Biochemist: The target is frataxin from Anaeramoeba flamelloides, with this sequence: MKATSREIFSTPTEEPLTSQSNNFSEIERESFSKEMITEEYQPIYSEDRHTLVNFSQLAEKKLKELLTYLRQFEDDFISYDENYETFLEKGLLSIFFSLKGNYIINKHSGTQKIWFVSPLSGNDTFFYDCKVSNWINSEGQNLDQRLENELEIIIGKH

The starting minibinder is: MKKEIELLEKILELVEKIIKEGKNAKDDEEIKKYLKEAEKIAEKFGKSLEGQAFMVILRNKYGDLDLLEAFAKMIKRQIKKLKKQ

Predicted complex (target, then binder):
Amino acid sequence: MKATSREIFSTPTEEPLTSQSNNFSEIERESFSKEMITEEYQPIYSEDRHTLVNFSQLAEKKLKELLTYLRQFEDDFISYDENYETFLEKGLLSIFFSLKGNYIINKHSGTQKIWFVSPLSGNDTFFYDCKVSNWINSEGQNLDQRLENELEIIIGKH
Amino acid sequence: MKKEIELLEKILELVEKIIKEGKNAKDDEEIKKYLKEAEKIAEKFGKSLEGQAFMVILRNKYGDLDLLEAFAKMIKRQIKKLKKQ
């Protein structure tokens, strides 16, 4: 049950992020500074349970999976915006809409998170949760669900 | 439209300068200095999505050069696409 009928419950669109923070860079700097040692030493667990999996491998795998999803629906995005384009290299995924702006989703080794910059909702971060074997934010939302819901809103599927 | 291209061109110019300085740096102290200076300049673009992503990348483990190069390629492609109008 994913898709359209269910968007109903995504709270993130209501969260504080309609007003993209003018202090984003300072918040990021402080956060990075204070938690750098803690974040660097927090292991990421794989489903193997007894093997620590490299953050970079998990993050790049997720970004490639997101690109695969985007390719499945490329015609829908191009129909909405003829300048639609995706870009994925070395841990940076970009989803460009000339009509709405640019999604920029990149791995961030310093905090061991995926950073999500959205023209619709602003900034968020996702960490890998071994219990669900996926990337979730502080509200428990999956990165996949978050992106799918936002893209459906952007192209007006509902 | 033209303002969006001008913004991206200014960001690209800064990113490419950082990449060049990073490749020519001989030690980590020199790289840290350039990244600190670049961060201050990049804050001027902090209201744009590209500027915010740039700041995130600059703060990633002291000059992740591969990530910066990917970012520059992304910006170049967007400028090219916008200019074809």
């Amino acid at each position: 049950m994913k898709a359209t009928s269910r968007e109903i419950f995504s709270t993130p669109t209501e969260e504080p992020l309609t007003s993209q923070s003018n202090n984003f860079s300072e918040i990021e700097r402080e956060s990075f500074s204070k938690e750098m040692i803690t974040e660097e030493y927090q292991p990421i667990y794989s489903e193997d349970r007894h093997t620590l999996v490299n953050f970079s491998q998990l993050a790049e795998k997720k970004l490639k999976e997101l690109l695969t999803y985007l390719r499945q629906f490329e015609d829908d995005f191009i129909s909405y915006d003829e300048n639609y384009e995706t870009f994925l290299e070395k841990g940076l995924l970009s989803i460009f809409f000339s009509l709405k702006g640019n999604y920029i989703i990149n791995k961030h080794s310093g905090t061991q998170k995926i950073w999500f910059v959205s023209p619709l909702s602003g900034n968020d971060t996702f960490f890998y949760d071994c219990k669900v074997s996926n990337w979730i934010n502080s509200e428990g939302q999956n990165l996949d669900q978050r992106l799918e819901n936002e893209l459906e809103i952007i192209i007006g599927k509902h | 439209m033209k303002k969006e291209i001008e913004l991206l061109e200014k960001i690209l110019e800064l990113v490419e300068k950082i990449i060049k300085e990073g490749k020519n740096a001989k030690d980590d102290e020199e790289i840290k200095k350039y990244l600190k200076e670049a961060e201050k300049i990049a804050e001027k673009f902090g209201k744009s999505l590209e500027g915010q992503a740039f700041m995130v990348i600059l703060r990633n483990k002291y000059g992740d050069l591969d990530l910066l190069e990917a970012f520059a390629k992304m910006i170049k492609r967007q400028i090219k696409k916008l200019k074809k109008q």

Structural biologist: All the structures and binding changes here are computational predictions, not measurements.

Biochemist: What does N60H do in the first round?

Structural biologist: Binder Asn60, in helix 3, rests against target His108 and hydrogen-bonds to the backbone of target Gly110. With histidine, predicted affinity decreases. The binder shifts, and His60 contacts target His108 and Trp115, with a backbone hydrogen bond to the former. These may not repay the lost Gly110 bond.

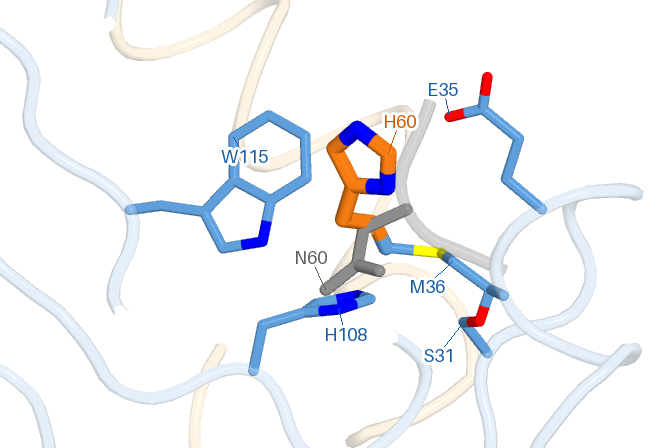
N60H near target His108 and Trp115, with the old side chain gray, the new one orange and target residues blue. Dashes in these pictures mark polar contacts in a single prediction; the text goes by what most predictions agree on, which may be fewer bonds.

Biochemist: What about L49F?

Structural biologist: Leu49, in a binder loop, lies against target Val117, Ser118 and Pro119. The substitution is computed to be unfavorable. Phenylalanine keeps Pro119 but otherwise meets target Gly101, Asn102 and Ile104. Accommodating the ring may be costly: the binder moves, gaining some contacts but losing two original hydrogen bonds from helix 3.

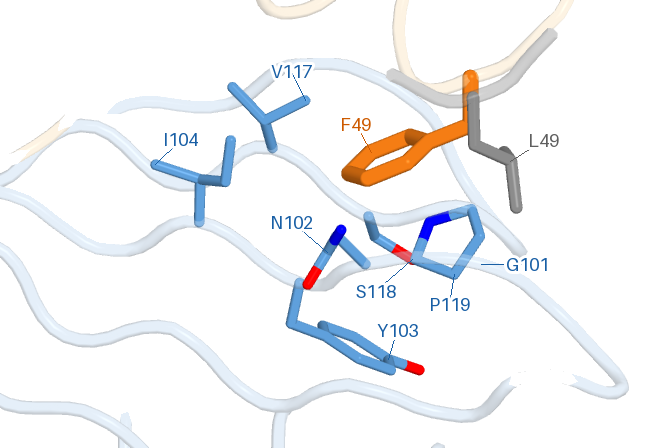
L49F among target Gly101, Asn102, Ile104, Val117 and Pro119.

Biochemist: And I57H?

Structural biologist: Binder Ile57, in helix 3, only grazes target Leu92 and Asn106. Predicted affinity decreases sharply, and no reliable bound arrangement emerges. Perhaps a polar ring fits poorly where an aliphatic side chain sat.

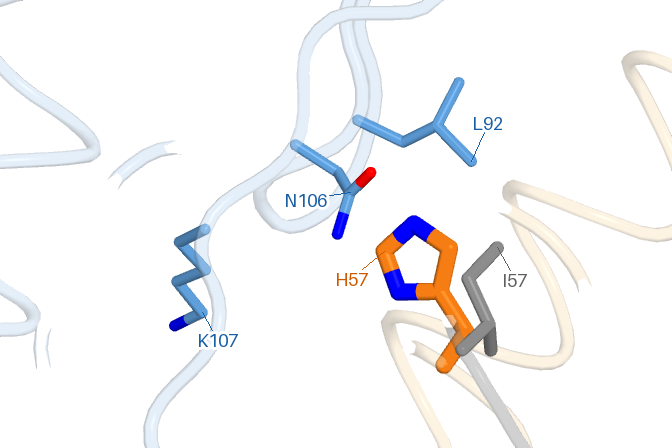
I57H beside target Leu92, Asn106 and Lys107.

Biochemist: How does K47Y+A53M fare?

Structural biologist: The binder's loop residue Lys47 has no lasting target contact, while its Ala53, in helix 3, touches target Ile104. Predicted affinity decreases. Tyr47 finds no partner, and Met53 adds target Val117, but the same two helix 3 hydrogen bonds disappear. Methionine's bulk may displace the helix, though I can't separate the substitutions.

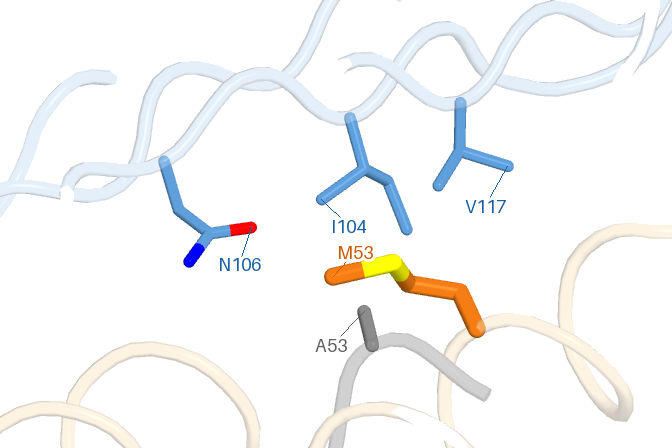
A53M with target Ile104, Asn106 and Val117.

Biochemist: What happens with M55I?

Structural biologist: Binder Met55, in helix 3, makes no consistent contact with the target. Predicted affinity is essentially unchanged. Isoleucine makes none either, which probably explains the tolerance, although the binder shifts and its Leu82 leaves target Phe96.

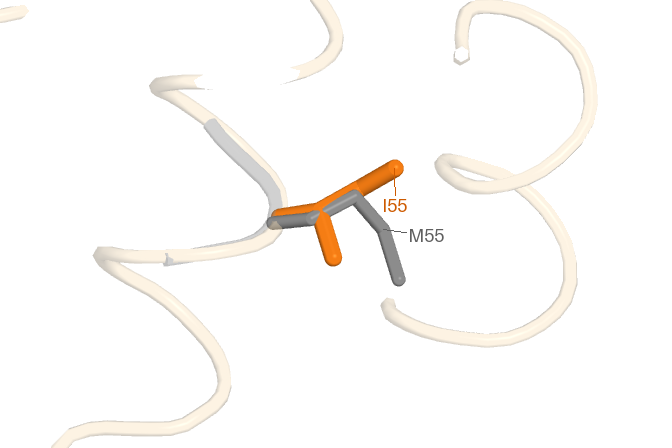
M55I, with no target residue near enough to draw.

Biochemist: And A70L, in helix 4?

Structural biologist: Binder Ala70 sits against target Glu89. Leucine is computed to be strongly unfavorable. The complex can no longer be placed with confidence, and I suspect there is too little room for a larger side chain.

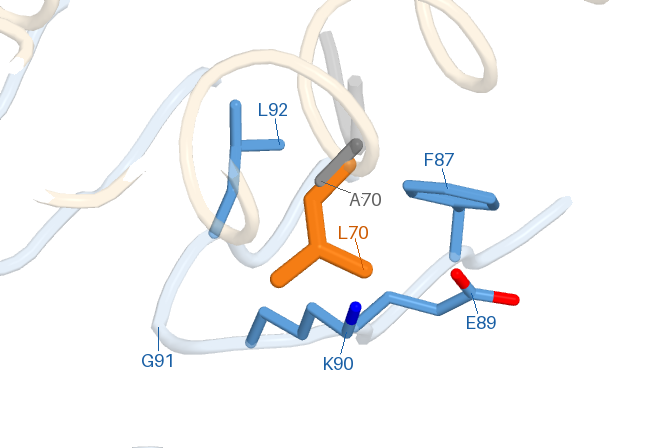
A70L near target Phe87, Glu89, Lys90 and Leu92.

Biochemist: What does I57K+Y62R give?

Structural biologist: Binder Ile57 brushes target Leu92 and Asn106, and Tyr62, in a binder loop, has no stable partner on the target. Predicted affinity decreases greatly, with no dependable binding geometry. As with histidine, losing hydrophobic character at position 57 could be responsible, but Arg62 may contribute.

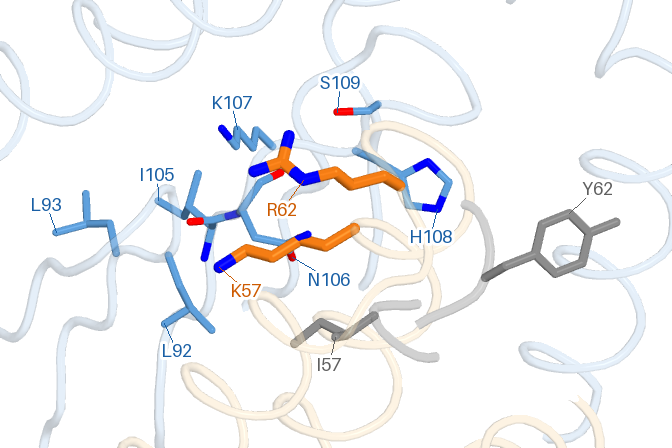
I57K+Y62R near target Leu92, Asn106, Lys107 and His108.

Biochemist: How about V56I?

Structural biologist: Binder Val56, in helix 3, contacts target His108 and Trp115 and has a backbone hydrogen bond to His108. Predicted affinity increases, making this the best design so far and the base for the next round. Isoleucine keeps the hydrogen bond and Trp115 but gives up packing against His108 as the binder resettles. Its extra carbon may suit the tryptophan surface, though the contacts don't clearly explain the gain.

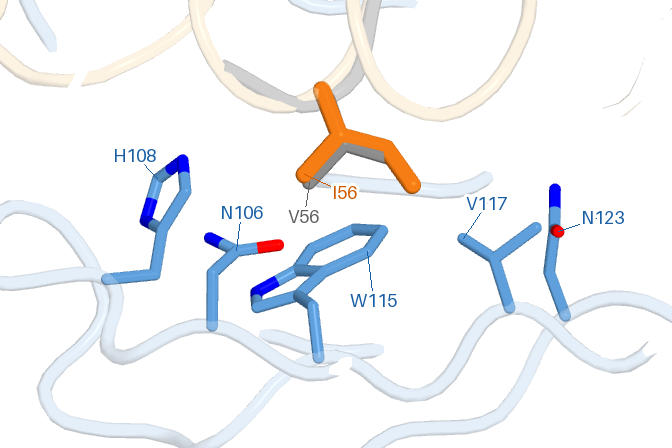
V56I with target His108, Trp115, Val117 and Asn123.

Biochemist: What comes of K73D+K81E?

Structural biologist: Both are in binder helix 4. Lys73 lies on target Phe87 and forms a salt bridge with target Glu89, while Lys81 touches target Asn83 and Phe96. The pair is computed to be highly unfavorable, leaving no trustworthy complex. The new carboxylates are plausibly repelled by the target strand carrying Glu85 and Glu89.

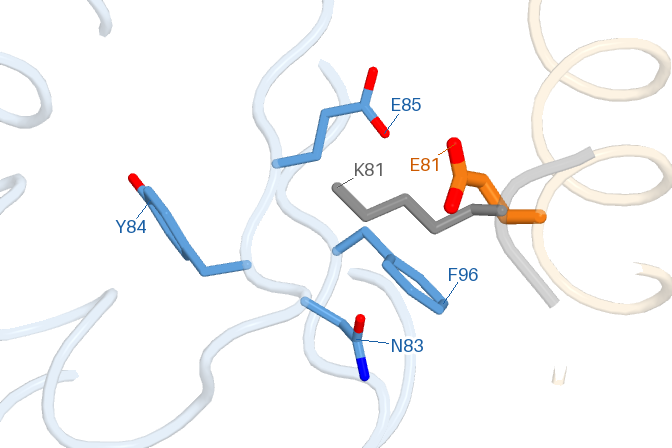
K81E near target Asn83, Glu85 and Phe96.

Biochemist: And E50H?

Structural biologist: Binder Glu50, in helix 3, just reaches target Asn102 and Ile104. Predicted affinity stays about level. His50 packs against Asn102 and hydrogen-bonds to it, while binder Gln78 switches its bond from Asn102 to target Ser94. That looks like an even trade, and the substitution isn't kept.

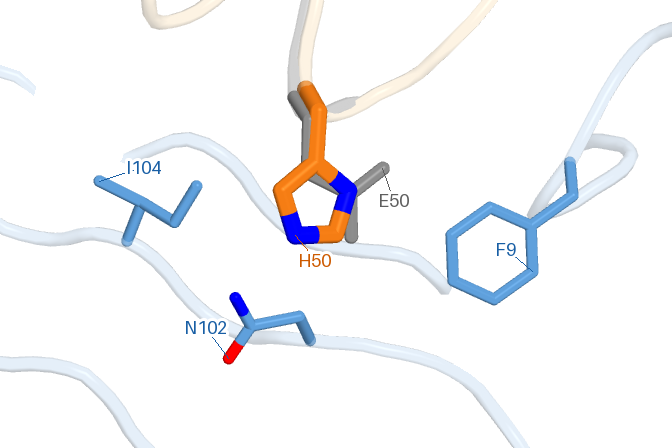
E50H beside target Phe9, Asn102 and Ile104.

Biochemist: What about D28E+K61N?

Structural biologist: Asp28, in binder helix 2, skims target Thr4 and Ile8, and Lys61, in binder helix 3, skims target Gly110. This is computed to be favorable, so both join V56I in the best design so far. Glu28 has no persistent contact, and Asn61 only lightly meets target Asn106 and His108.

The benefit may come from repositioning. Binder Lys47 now hydrogen-bonds to the backbone of target Ser98, and binder Phe54 and Ile56 reach target Ile104 and Val117, respectively, while binder Leu49, Gln52 and Ala53 lose contacts. Neither substitution can be credited alone.

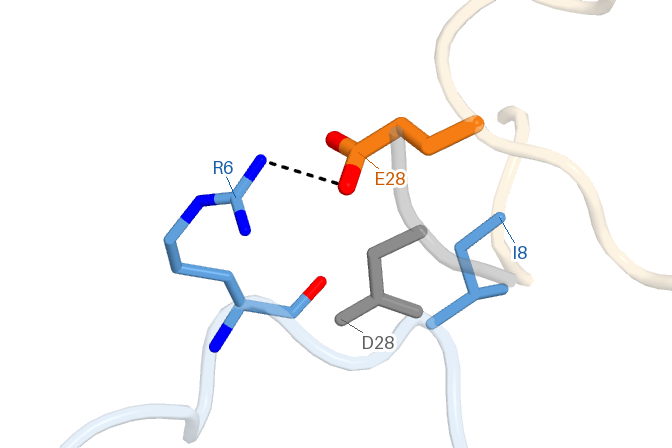
D28E near target Arg6 and Ile8.

Biochemist: How does L49P+A53P compare with that?

Structural biologist: Binder Leu49 and Ala53 now have only glancing contacts, with target Pro119 and Val117, respectively. Predicted affinity decreases. Pro49 settles against target Lys100 and Pro119, and Pro53 against Val117, but the bond to target Ser98 is lost. Proline restricts the backbone and lacks an amide hydrogen, so it may distort the loop or helix 3.

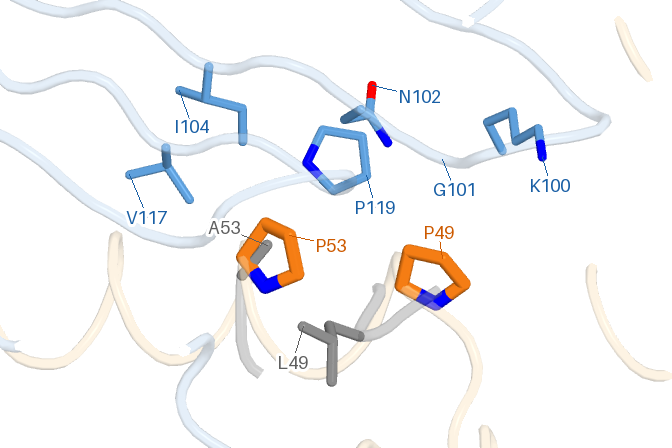
L49P+A53P with target Lys100, Val117 and Pro119.

Biochemist: And A70L+R77E?

Structural biologist: Binder Ala70 adjoins target Glu89. Arg77, also in binder helix 4, forms a salt bridge with target Glu85 and leans on target Phe87. Predicted affinity decreases steeply, and the binder's placement becomes uncertain. A70L did that alone earlier, so repulsion between Glu77 and Glu85 is plausible but unproven.

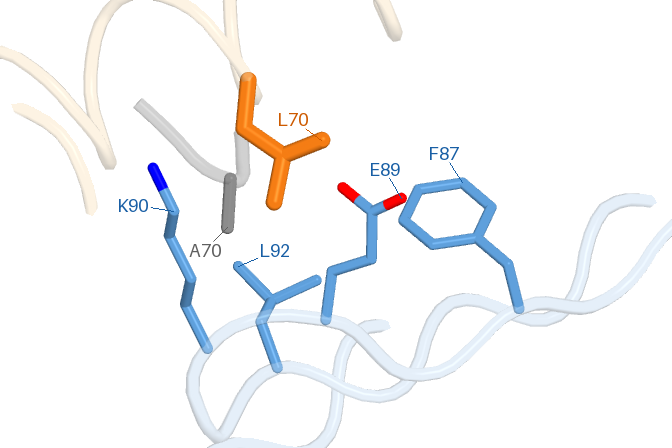
A70L beside target Phe87, Glu89, Lys90 and Leu92.

Biochemist: What does K73A do?

Structural biologist: Binder Lys73 contacts target Phe87 and Glu89, pairing with the latter's charge. Predicted affinity hardly moves, and lysine stays. Alanine still touches Phe87, and a new salt bridge between binder Glu69 and target Lys90 may compensate for the lost one.

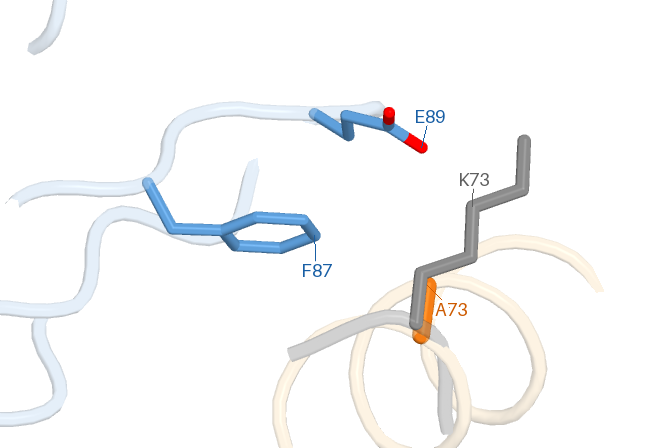
K73A with target Phe87 and Glu89.

Biochemist: What happens with K26S+N61Y?

Structural biologist: Lys26, in a binder loop, grazes target Ile8 and Phe9, as binder Asn61 does target Asn106 and His108. The combination is computed to be very unfavorable. Neither new residue holds a target contact. The binder shifts, making some new contacts but losing the bond to target Ser98, along with packing of binder Phe71 and Leu82 against target Leu92 and Phe96. Those losses probably outweigh the gains.

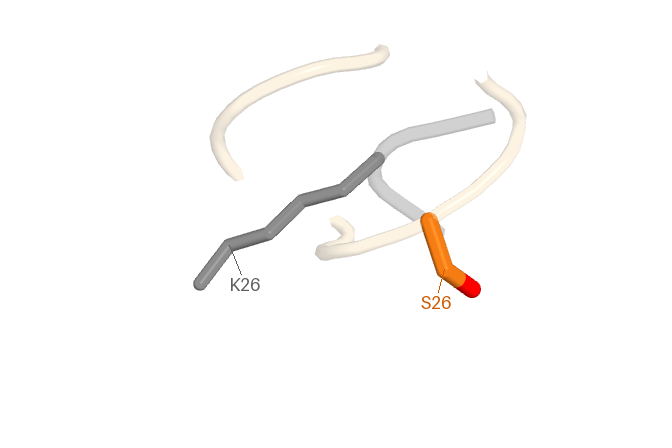
K26S, with no target residue within drawing range.

Biochemist: And N61S+R77H?

Structural biologist: Binder Asn61 has those same light contacts, and binder Arg77 engages target Glu85 and Phe87. There is a large decrease in predicted affinity. Ser61 has no steady partner, while His77 keeps both neighbors but trades the salt bridge for a hydrogen bond. Despite gains elsewhere, the bond to target Ser98 breaks and binder Phe54 leaves target Ile104. Shorter, mostly neutral histidine may replace arginine poorly, but position 61 changes in the previous round too, so either substitution could be responsible.

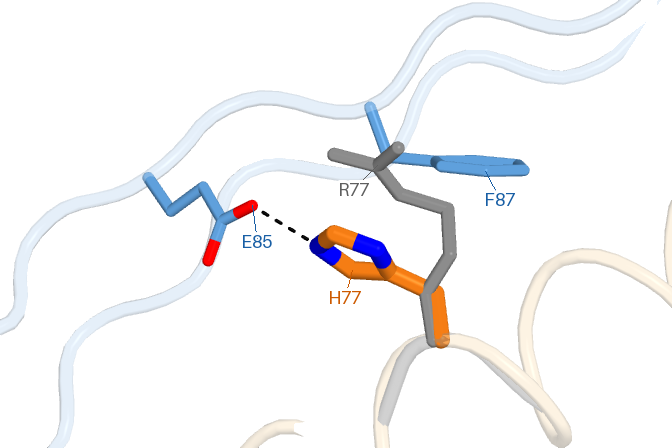
R77H beside target Glu85 and Phe87.

Biochemist: Which design is best overall?

Structural biologist: It is D28E+V56I+K61N, with a confidently modelled interface and predicted affinity far above the start: MKKEIELLEKILELVEKIIKEGKNAKDEEEIKKYLKEAEKIAEKFGKSLEGQAFMIILRNNYGDLDLLEAFAKMIKRQIKKLKKQ

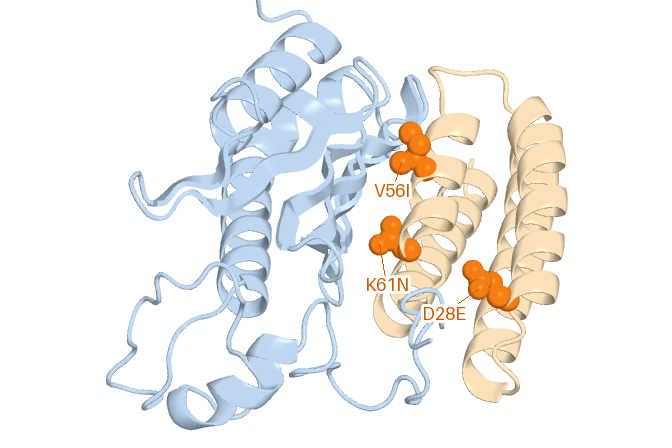
The whole final complex, with the target pale blue, the binder pale orange and the D28E+V56I+K61N side chains as orange spheres.

Biochemist: So what does this target want from a binder?

Structural biologist: The predictions favor two helices laying hydrophobic side chains across the target's strands. In binder helix 3, Phe54 and Ile57 cover target Ile104, and position 56, better as isoleucine than valine, covers target Trp115 and Val117. In binder helix 4, Leu67 and Phe71 meet target Leu92, Met74 meets target Phe87 and Ile104, and Leu82 meets target Phe96.

Polar partners surround that patch: binder Asp66 with target Lys90, binder Arg77 with target Glu85, and binder Gln78 with target Asn102. Asparagine is preferred to histidine at binder position 60, and seems worth keeping at 61, though that evidence comes only from paired substitutions. The salt bridge from binder Lys73 appears dispensable.

The predictions argue against bulk at binder position 70, polar residues at 57 and phenylalanine at 49. Less certainly, since they occur only in combinations, they disfavor prolines at 49 and 53, and acidic residues at 73, 77 and 81, facing the target's glutamates.